# Substitutions in a minibinder against a RiboL-PSP-HEPN domain protein

The target is a RiboL-PSP-HEPN domain-containing protein from Gammaproteobacteria.

Target sequence: MSKAKDNFENAIQDSERILQAYDQLNQIEGREREPEELKRAALIMTLTAWETYVEDIIEERLTADLRTLEGSKVASFITSTLERELRYFHTPNSKNTKGMFERYLHLDVTEAWTWIDGDAEQVKSKLNQWIKKRGEAVHRSVSDKQAAHLVNRQDMNKCLTFFKKLVETTNSALDGV

Starting binder sequence: RRRQKRLLREAMEEIVDALENNKFSSVEEVKKAAELFLRAAKGVYGGEAEEEIEAFERRLARI

In silico complex, binder last:
Amino acid sequence: MSKAKDNFENAIQDSERILQAYDQLNQIEGREREPEELKRAALIMTLTAWETYVEDIIEERLTADLRTLEGSKVASFITSTLERELRYFHTPNSKNTKGMFERYLHLDVTEAWTWIDGDAEQVKSKLNQWIKKRGEAVHRSVSDKQAAHLVNRQDMNKCLTFFKKLVETTNSALDGV
Amino acid sequence: RRRQKRLLREAMEEIVDALENNKFSSVEEVKKAAELFLRAAKGVYGGEAEEEIEAFERRLARI
């Protein structure tokens, strides 16, 4: 159906495979701190999959909207403007995501994010927390072997479930237009 | 940046021309194009070209 959604589903499998490897390695007796970096990698890959989905779905839908304007100065302006904005789109938090969808697709997709108690603000807050956690994962020094893990294994299940649902609800909101 | 502002202006004139000379297949298509153009222009150039964009909006309202 949506190419962007299909690509997200494929990308999230990489995160799942990394966590499977983490689980297998943690079954090896005698390892005390192993392998926290795999959880950080899975977190980063999951957020990258979400970021890429946002970029891909906006481009996919805008291309469809512009098909009757192909070759025009208007289409060229809109396309080059999106391309310029995507070059700097690196923090897919609730505010930035809302702005991109409103600007190019005339829809506040964040209003559809209601699966947590019907409250879009809870979903927005959780998204922003995961974005912050990704920043921590990217900048984390591993010089202290005794440092607490950034995320526990169960948090990674919650992360995967959250972003799968986020993409599902965002994609469904766009299908209704 | 200077090329993008030129393209902004050329796109504005293209829309006005389409409305005045019926160059698109329907007025609805031109209105949709204008709305999409304005959202993109305001989002990226709203600070740099605010007066130009507002003047364009007023011009469209008269058509």

Every structure and binding outcome here is computed, and none has been measured.

## Trial 1: A40V

A40, on the binder's second helix, only grazes target F77, I78, T81, R103 and Y104. What does valine do here?

Result: The variant is expected to be a much stronger binder and becomes the working design. V40 packs against target F77, I78, T81 and Y104, and binder V44 gains contact with target R103. Valine's two extra methyl groups probably fill a largely hydrophobic hollow that alanine leaves open.

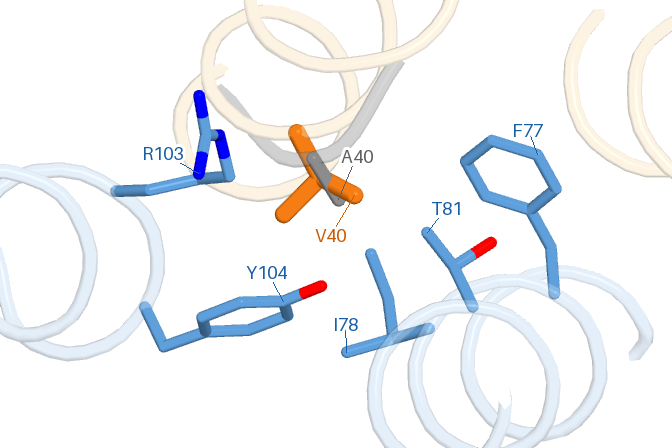
A40V, with the old side chain gray, the new one orange, and target F77, I78, T81, R103 and Y104 blue. Dashes in these pictures mark polar contacts in a single prediction; the text counts only contacts that most of the models share.

## Trial 2: A11D+F37M+V40K+V44N

On the binder's first helix, A11 touches target K73 and V74. On its second, F37 meets target F77, V40 occupies the hollow, and V44 touches target T81, E85 and R103. How does replacing all four turn out?

Result: A much weaker binder is expected, with no reliable pose. Burying charges at positions 11 and 40 would strip them of water, a plausible cost, though no substitution is isolated.

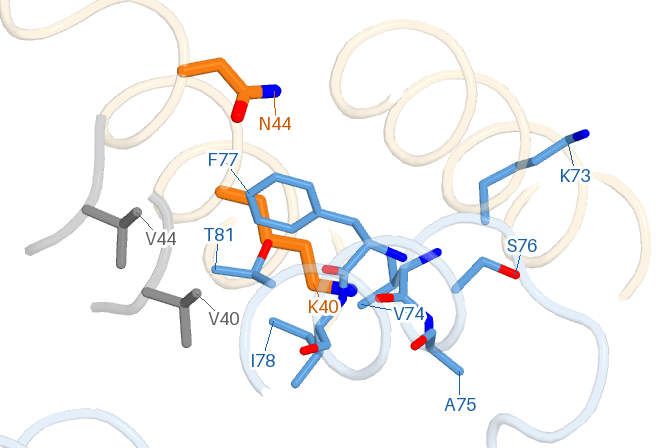
V40K and V44N overlaid on the earlier pose, with target residues including F77, I78 and T81.

## Trial 3: L8I+E14L+A33I+F37V

Binder L8 and F37 rest on target F77, and binder A33 on target L69. Binder E14 hydrogen-bonds to the backbone of target K73 and V74. What happens with branched hydrophobic residues at all four positions?

Result: This design cannot be placed with confidence and is expected to bind much more weakly. Leucine's side chain cannot make glutamate's hydrogen bonds, and valine lacks phenylalanine's reach; either may contribute.

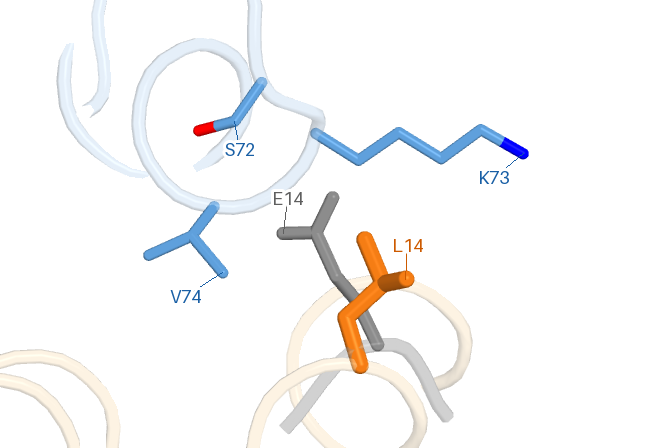
E14L beside target S72, K73 and V74.

## Trial 4: E14N+V44S

Besides its hydrogen bonds, binder E14 packs against target S72 and K73, while binder V44 lies against target T81, E85 and R103. How do small polar residues compare?

Result: The pair is expected to make a much weaker binder. N14 keeps both backbone bonds but loses target S72, and S44 trades packing for hydrogen bonds to target E85 and R103. The new bonds apparently do not repay what is lost at one or both positions.

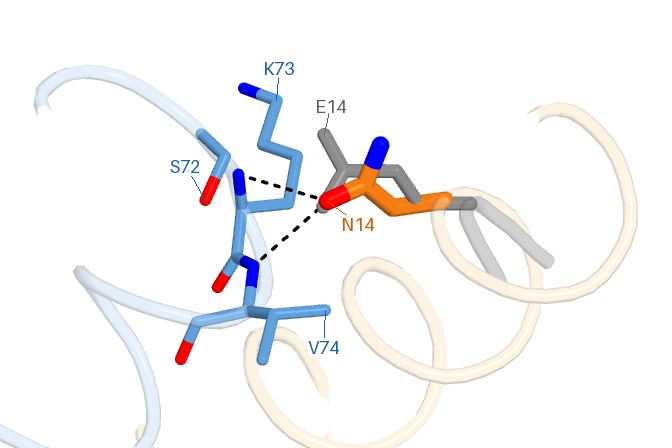
E14N with target S72, K73 and V74.

## Trial 5: A11R

Binder A11 sits against target K73 and V74. What follows from putting arginine there?

Result: Binding is predicted to be much weaker. The binder adopts another pose, in which R11 has no lasting target contact. Arginine is probably too large for this spot, and target K73 may repel its positive charge.

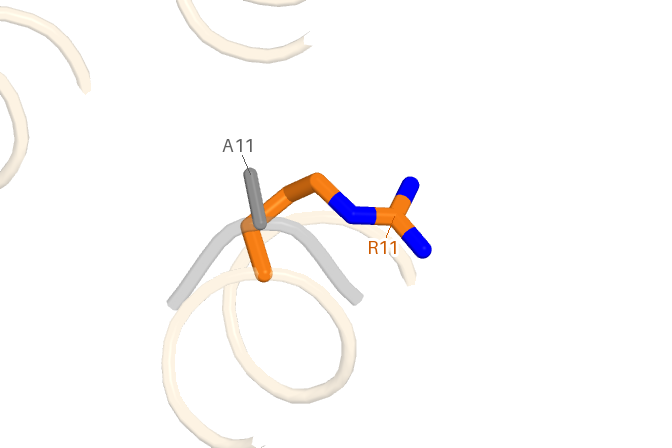
A11R, with the old and new binders superimposed.

## Trial 6: L8V+E14Y+E29T+Y45Q

Binder L8 and Y45 touch target F77, and binder E14 holds the target backbone at K73 and V74. E29, on the binder's second helix, hydrogen-bonds to target T68. What is the combined effect?

Result: The variant is expected to be a much weaker binder, and no dependable pose emerges. Thinner packing around target F77 or loss of the backbone bonds could be responsible.

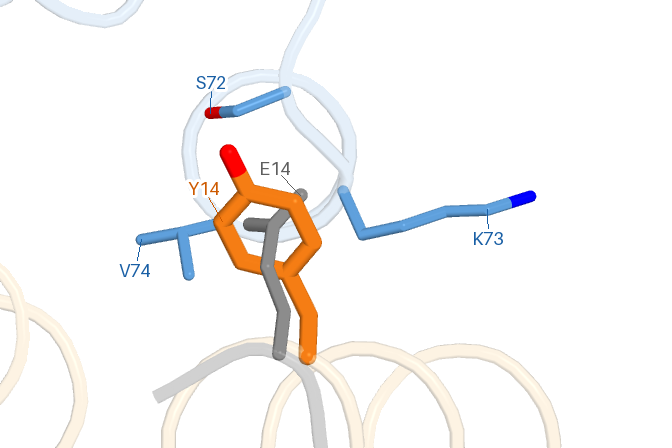
E14Y near target S72, K73 and V74.

## Trial 7: L7R+L8M

On the binder's first helix, L7 touches target S76 and F77, and L8 also meets F77. How do arginine and methionine fare?

Result: This variant is expected to be a stronger binder, and both substitutions join V40 in the working design. R7 packs against target F77 and S80, while M8 stays on F77. Binder Y45 gains target T81, though binder V40 loses target F77. Arginine may suit this site because its hydrocarbon stem can pack while its charge stays in water, but the credit cannot be divided.

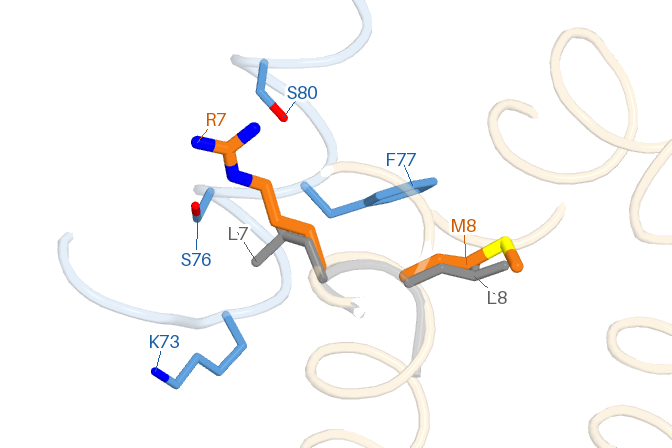
L7R and L8M with target K73, S76, F77 and S80.

## Trial 8: Q4M

Q4, early in the binder's first helix, hydrogen-bonds to target S80 and T81 and leans on target R84. What does nonpolar methionine change?

Result: Predicted binding is about the same, and the working design keeps Q4. M4 only brushes target F77, binder R7 loses its packing, and binder Y45 gains a hydrogen bond to target T81. Glutamine's bonds seem dispensable here.

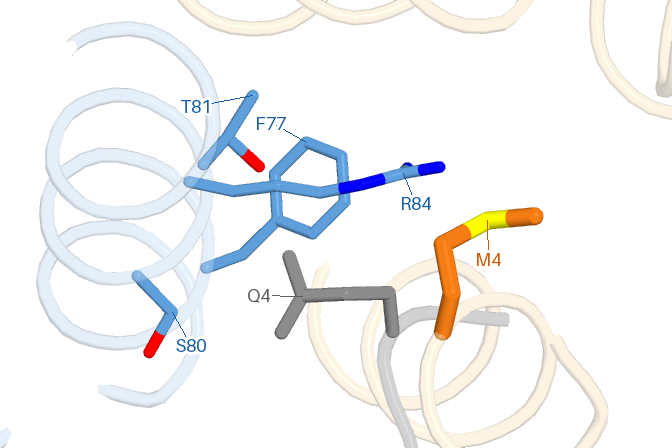
Q4M with target F77, S80, T81 and R84.

## Trial 9: E29D

Binder E29 hydrogen-bonds to target T68 and touches target L69. What happens when the same charge sits on a side chain one carbon shorter?

Result: A much weaker binder is expected. The pose changes, and D29 has no stable partner on the target. Shorter reach may matter in this particular sequence, but the contacts do not explain so large an effect.

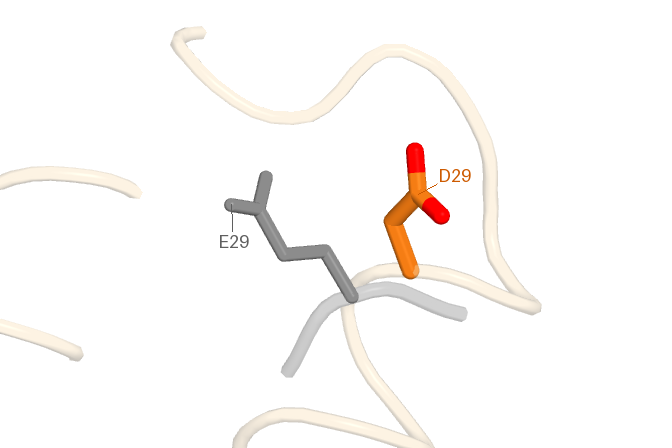
E29D, shown with the two binders overlaid.

## Trial 10: E14D+I15L

Binder E14 bonds to the backbone of target K73 and V74, and its neighbour I15 packs against that valine. How do two conservative substitutions compare?

Result: The design is expected to be a weaker binder. L15 still touches target V74, but D14 bonds only to target K73, and binder E10 loses its salt bridge to that lysine. Aspartate may place its acid less well, although leucine could share the blame.

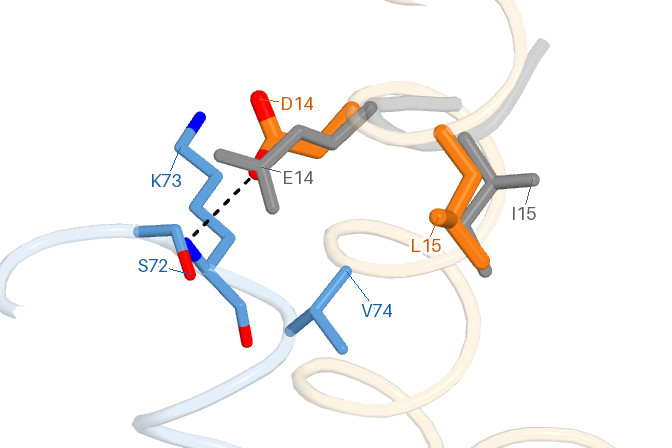
E14D and I15L beside target S72, K73 and V74.

## Trial 11: Q4Y+R39K

Binder Q4 bonds to target S80 and T81. R39, on the binder's second helix, hydrogen-bonds to the backbone of target R103 and rests on target H106. What do tyrosine and lysine do?

Result: Much weaker binding is predicted, in a different pose where neither new residue holds the target. Lysine keeps the charge but lacks arginine's flat hydrogen-bonding head, which may matter, as may tyrosine's bulk.

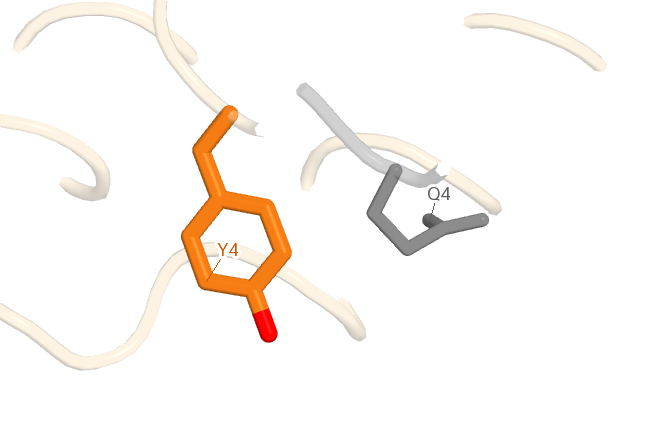
Q4Y, with the two binders superimposed.

## Trial 12: Q4E+K5I+V40L+Y45F

Binder Q4 meets target S80, T81 and R84, while its neighbour K5 has no regular partner. Binder V40 touches target I78, T81 and Y104, and binder Y45 touches target F77 and T81. How does this set fare?

Result: It is expected to give a much weaker binder. E4 forms a salt bridge with target R84, I5 stays unengaged, L40 keeps valine's partners, and F45 retains only target F77. Binder R7 and E10 lose their packing, suggesting that the first helix sits less well.

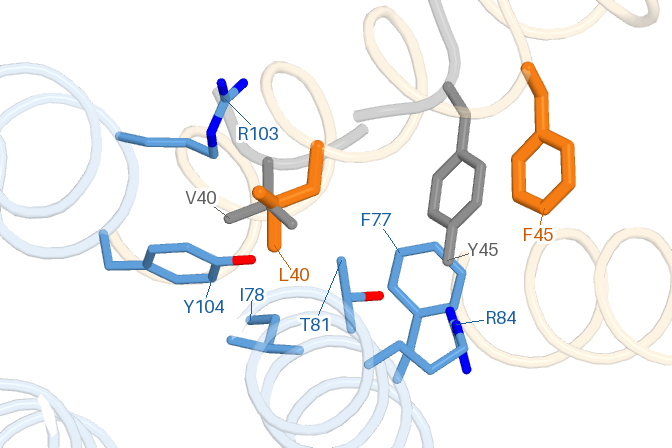
V40L and Y45F with target F77, I78, T81, R84, R103 and Y104.

## Trial 13: E29D+R39K+A41L+Y45F

Along the binder's second helix, E29 bonds to target T68 and R39 to the backbone of target R103. Binder A41 and Y45 both touch target F77. What comes of changing them together?

Result: The prediction is a much weaker binder. L41 and F45 keep their predecessors' contacts, but D29 scarcely reaches target T68, and K39 touches target H106 without making the backbone bond. Lost hydrogen bonds or crowding by leucine may be at fault.

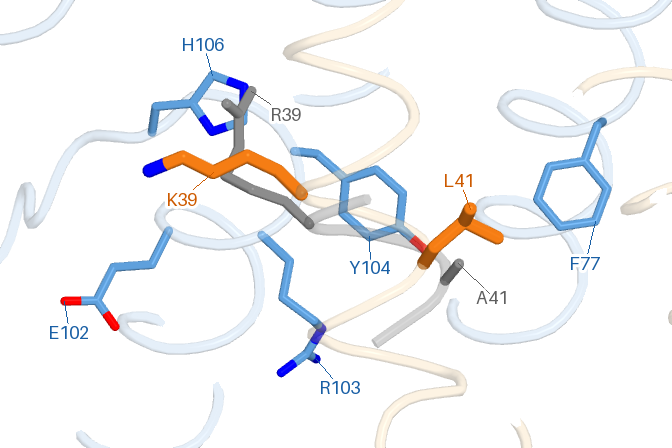
R39K and A41L with target F77, E102, R103, Y104 and H106.

## Trial 14: R7L+V40A

Binder R7 lies against target F77 and S80, and binder V40 against target I78, T81 and Y104. What if both revert to their starting residues?

Result: The variant is expected to be a much weaker binder. The pose shifts, neither L7 nor A40 keeps a firm contact, and binder R39 loses its backbone bond. Given trial 1, emptying the hollow is probably part of the cause.

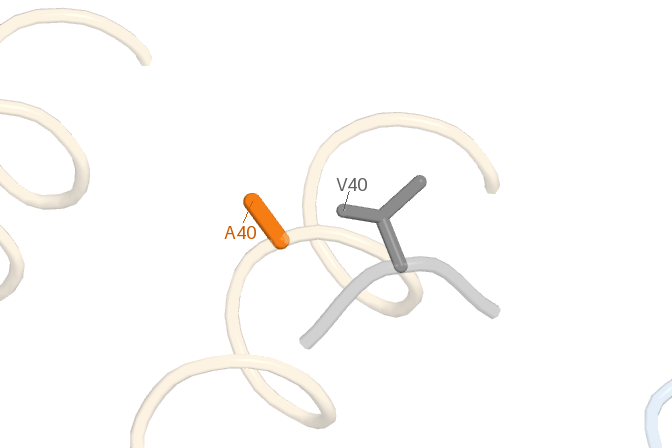
V40A in an overlay of the old and new binders.

## Trial 15: R7E+E10W+A11D+R39L

Binder R7 touches target F77 and S80, binder E10 forms a salt bridge with target K73, and binder A11 meets target V74. Binder R39 engages target R103 and H106. What does rearranging these charges do?

Result: Binding is expected to be much weaker, and the pose is uncertain. The new side chains cannot make the bridge from position 10 or the backbone bond from 39, and aspartate probably sits poorly beside target V74.

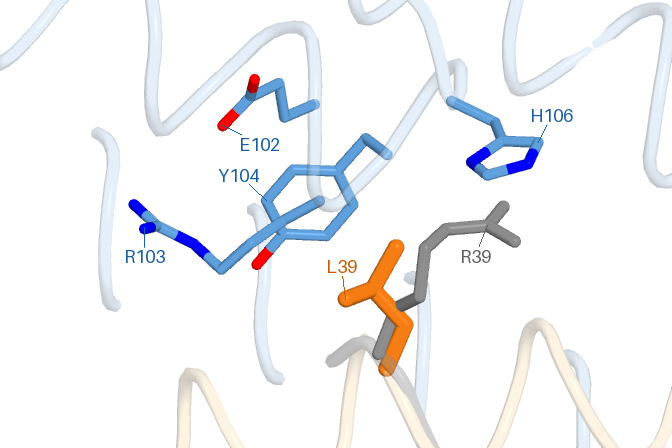
R39L overlaid on the earlier pose, with target E102, R103, Y104 and H106.

## Trial 16: M8A+F24G+S25Y+A49L

Binder M8 touches target F77, and F24, in the binder's loop, touches target L69. Binder S25 in the loop and A49 on the second helix have no consistent target contact. How does this combination compare?

Result: A stronger binder is expected, and all four substitutions enter the working design. A8 still meets target F77, Y25 skims target T68 and L69, and G24 and L49 have no regular target partner. Binder V40 regains target F77. The contacts explain little; glycine might ease the loop's turn, or leucine improve the binder's own packing.

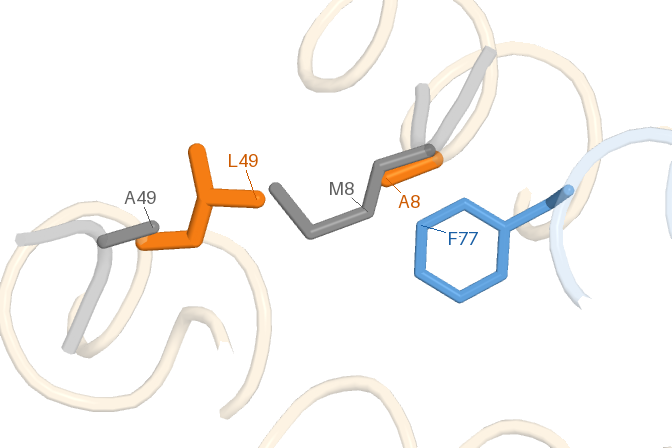
M8A and A49L, with target F77.

## Trial 17: L36W+F37M+G43E+V44E

On the second helix, binder L36 touches target I78 and Y104, and binder F37 touches target F77. Binder G43 grazes target R103, which binder V44 contacts along with target T81 and E85. What do added bulk and acidity bring?

Result: This design is expected to be a much weaker binder. W36 spreads over target F77, I78, T81 and Y104, M37 keeps target F77, and both glutamates form salt bridges with target R103, while binder Q4 loses its hydrogen bonds. Crowding or partly buried charge may outweigh the new contacts.

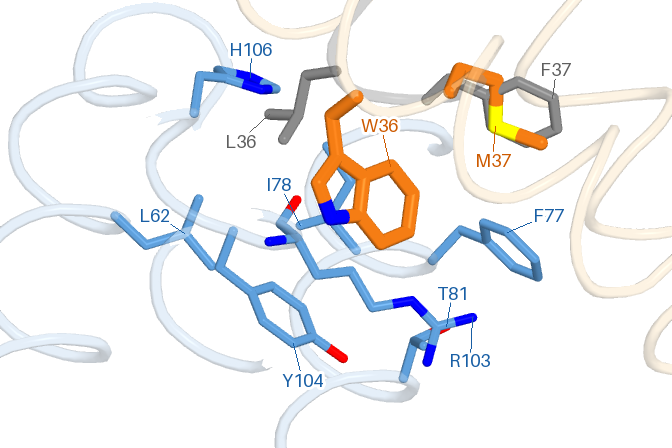
L36W and F37M with target residues including F77, I78, T81 and Y104.

## Trial 18: E29D+G43Y

Binder E29 now only brushes target T68, as binder G43 does target R103. What is the effect of aspartate and tyrosine?

Result: The variant is expected to be a comparable binder, so the working design stands. D29 hydrogen-bonds to target T68 and Y43 packs against target R103, perhaps offset by packing lost at binder R7, V40 and V44. The contrast with trial 9 suggests that the effect of E29D depends on the surrounding sequence.

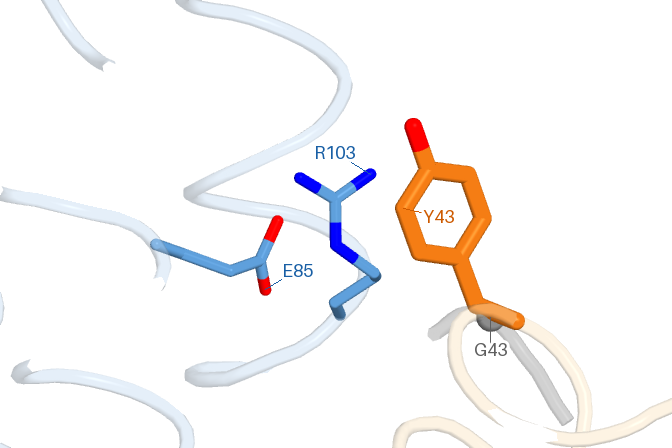
G43Y with target E85 and R103.

## The final design: L7R+L8A+F24G+S25Y+A40V+A49L

The best design comes from trial 16 and builds on trials 1 and 7. Its interface is confidently modelled, and it is expected to be a much stronger binder than the start.

Final sequence: RRRQKRRAREAMEEIVDALENNKGYSVEEVKKAAELFLRVAKGVYGGELEEEIEAFERRLARI

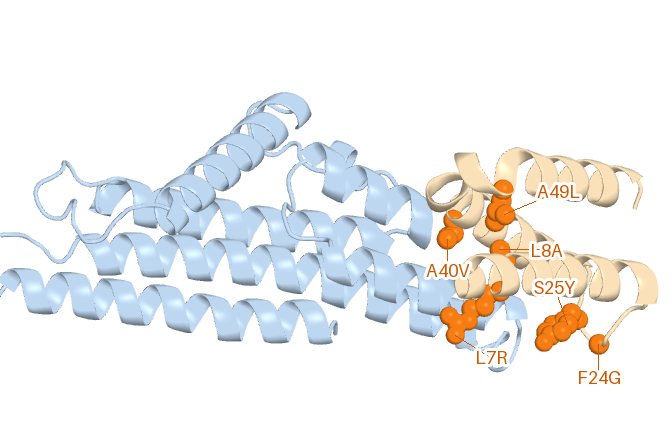
The final complex, with the target pale blue, the binder pale orange and side chains that differ from the start as orange spheres.

## What this target wants from a binder

The predictions favor close hydrophobic packing around target F77, I78, T81 and Y104. Valine at binder position 40 is the only gain traced to a single substitution. Binder L36, F37, A41, V44 and Y45 complete this surface, though they are varied only in combinations.

On the binder's first helix, the predictions favor a small residue at 11 and glutamate at 14, which reaches the backbone of target K73 and V74. Arginine fits at binder 7, beside target F77 and S80, and at binder 39, where it bonds to the backbone of target R103. Binder position 4 accepts glutamine or methionine, position 8 can be as small as alanine, and position 29 depends on context.

The predictions disfavor bulk or charge at binder 11, along with combinations that replace binder E14, R39 or V40 or make position 44 polar. Added salt bridges and hydrogen bonds do not by themselves signal stronger predicted binding.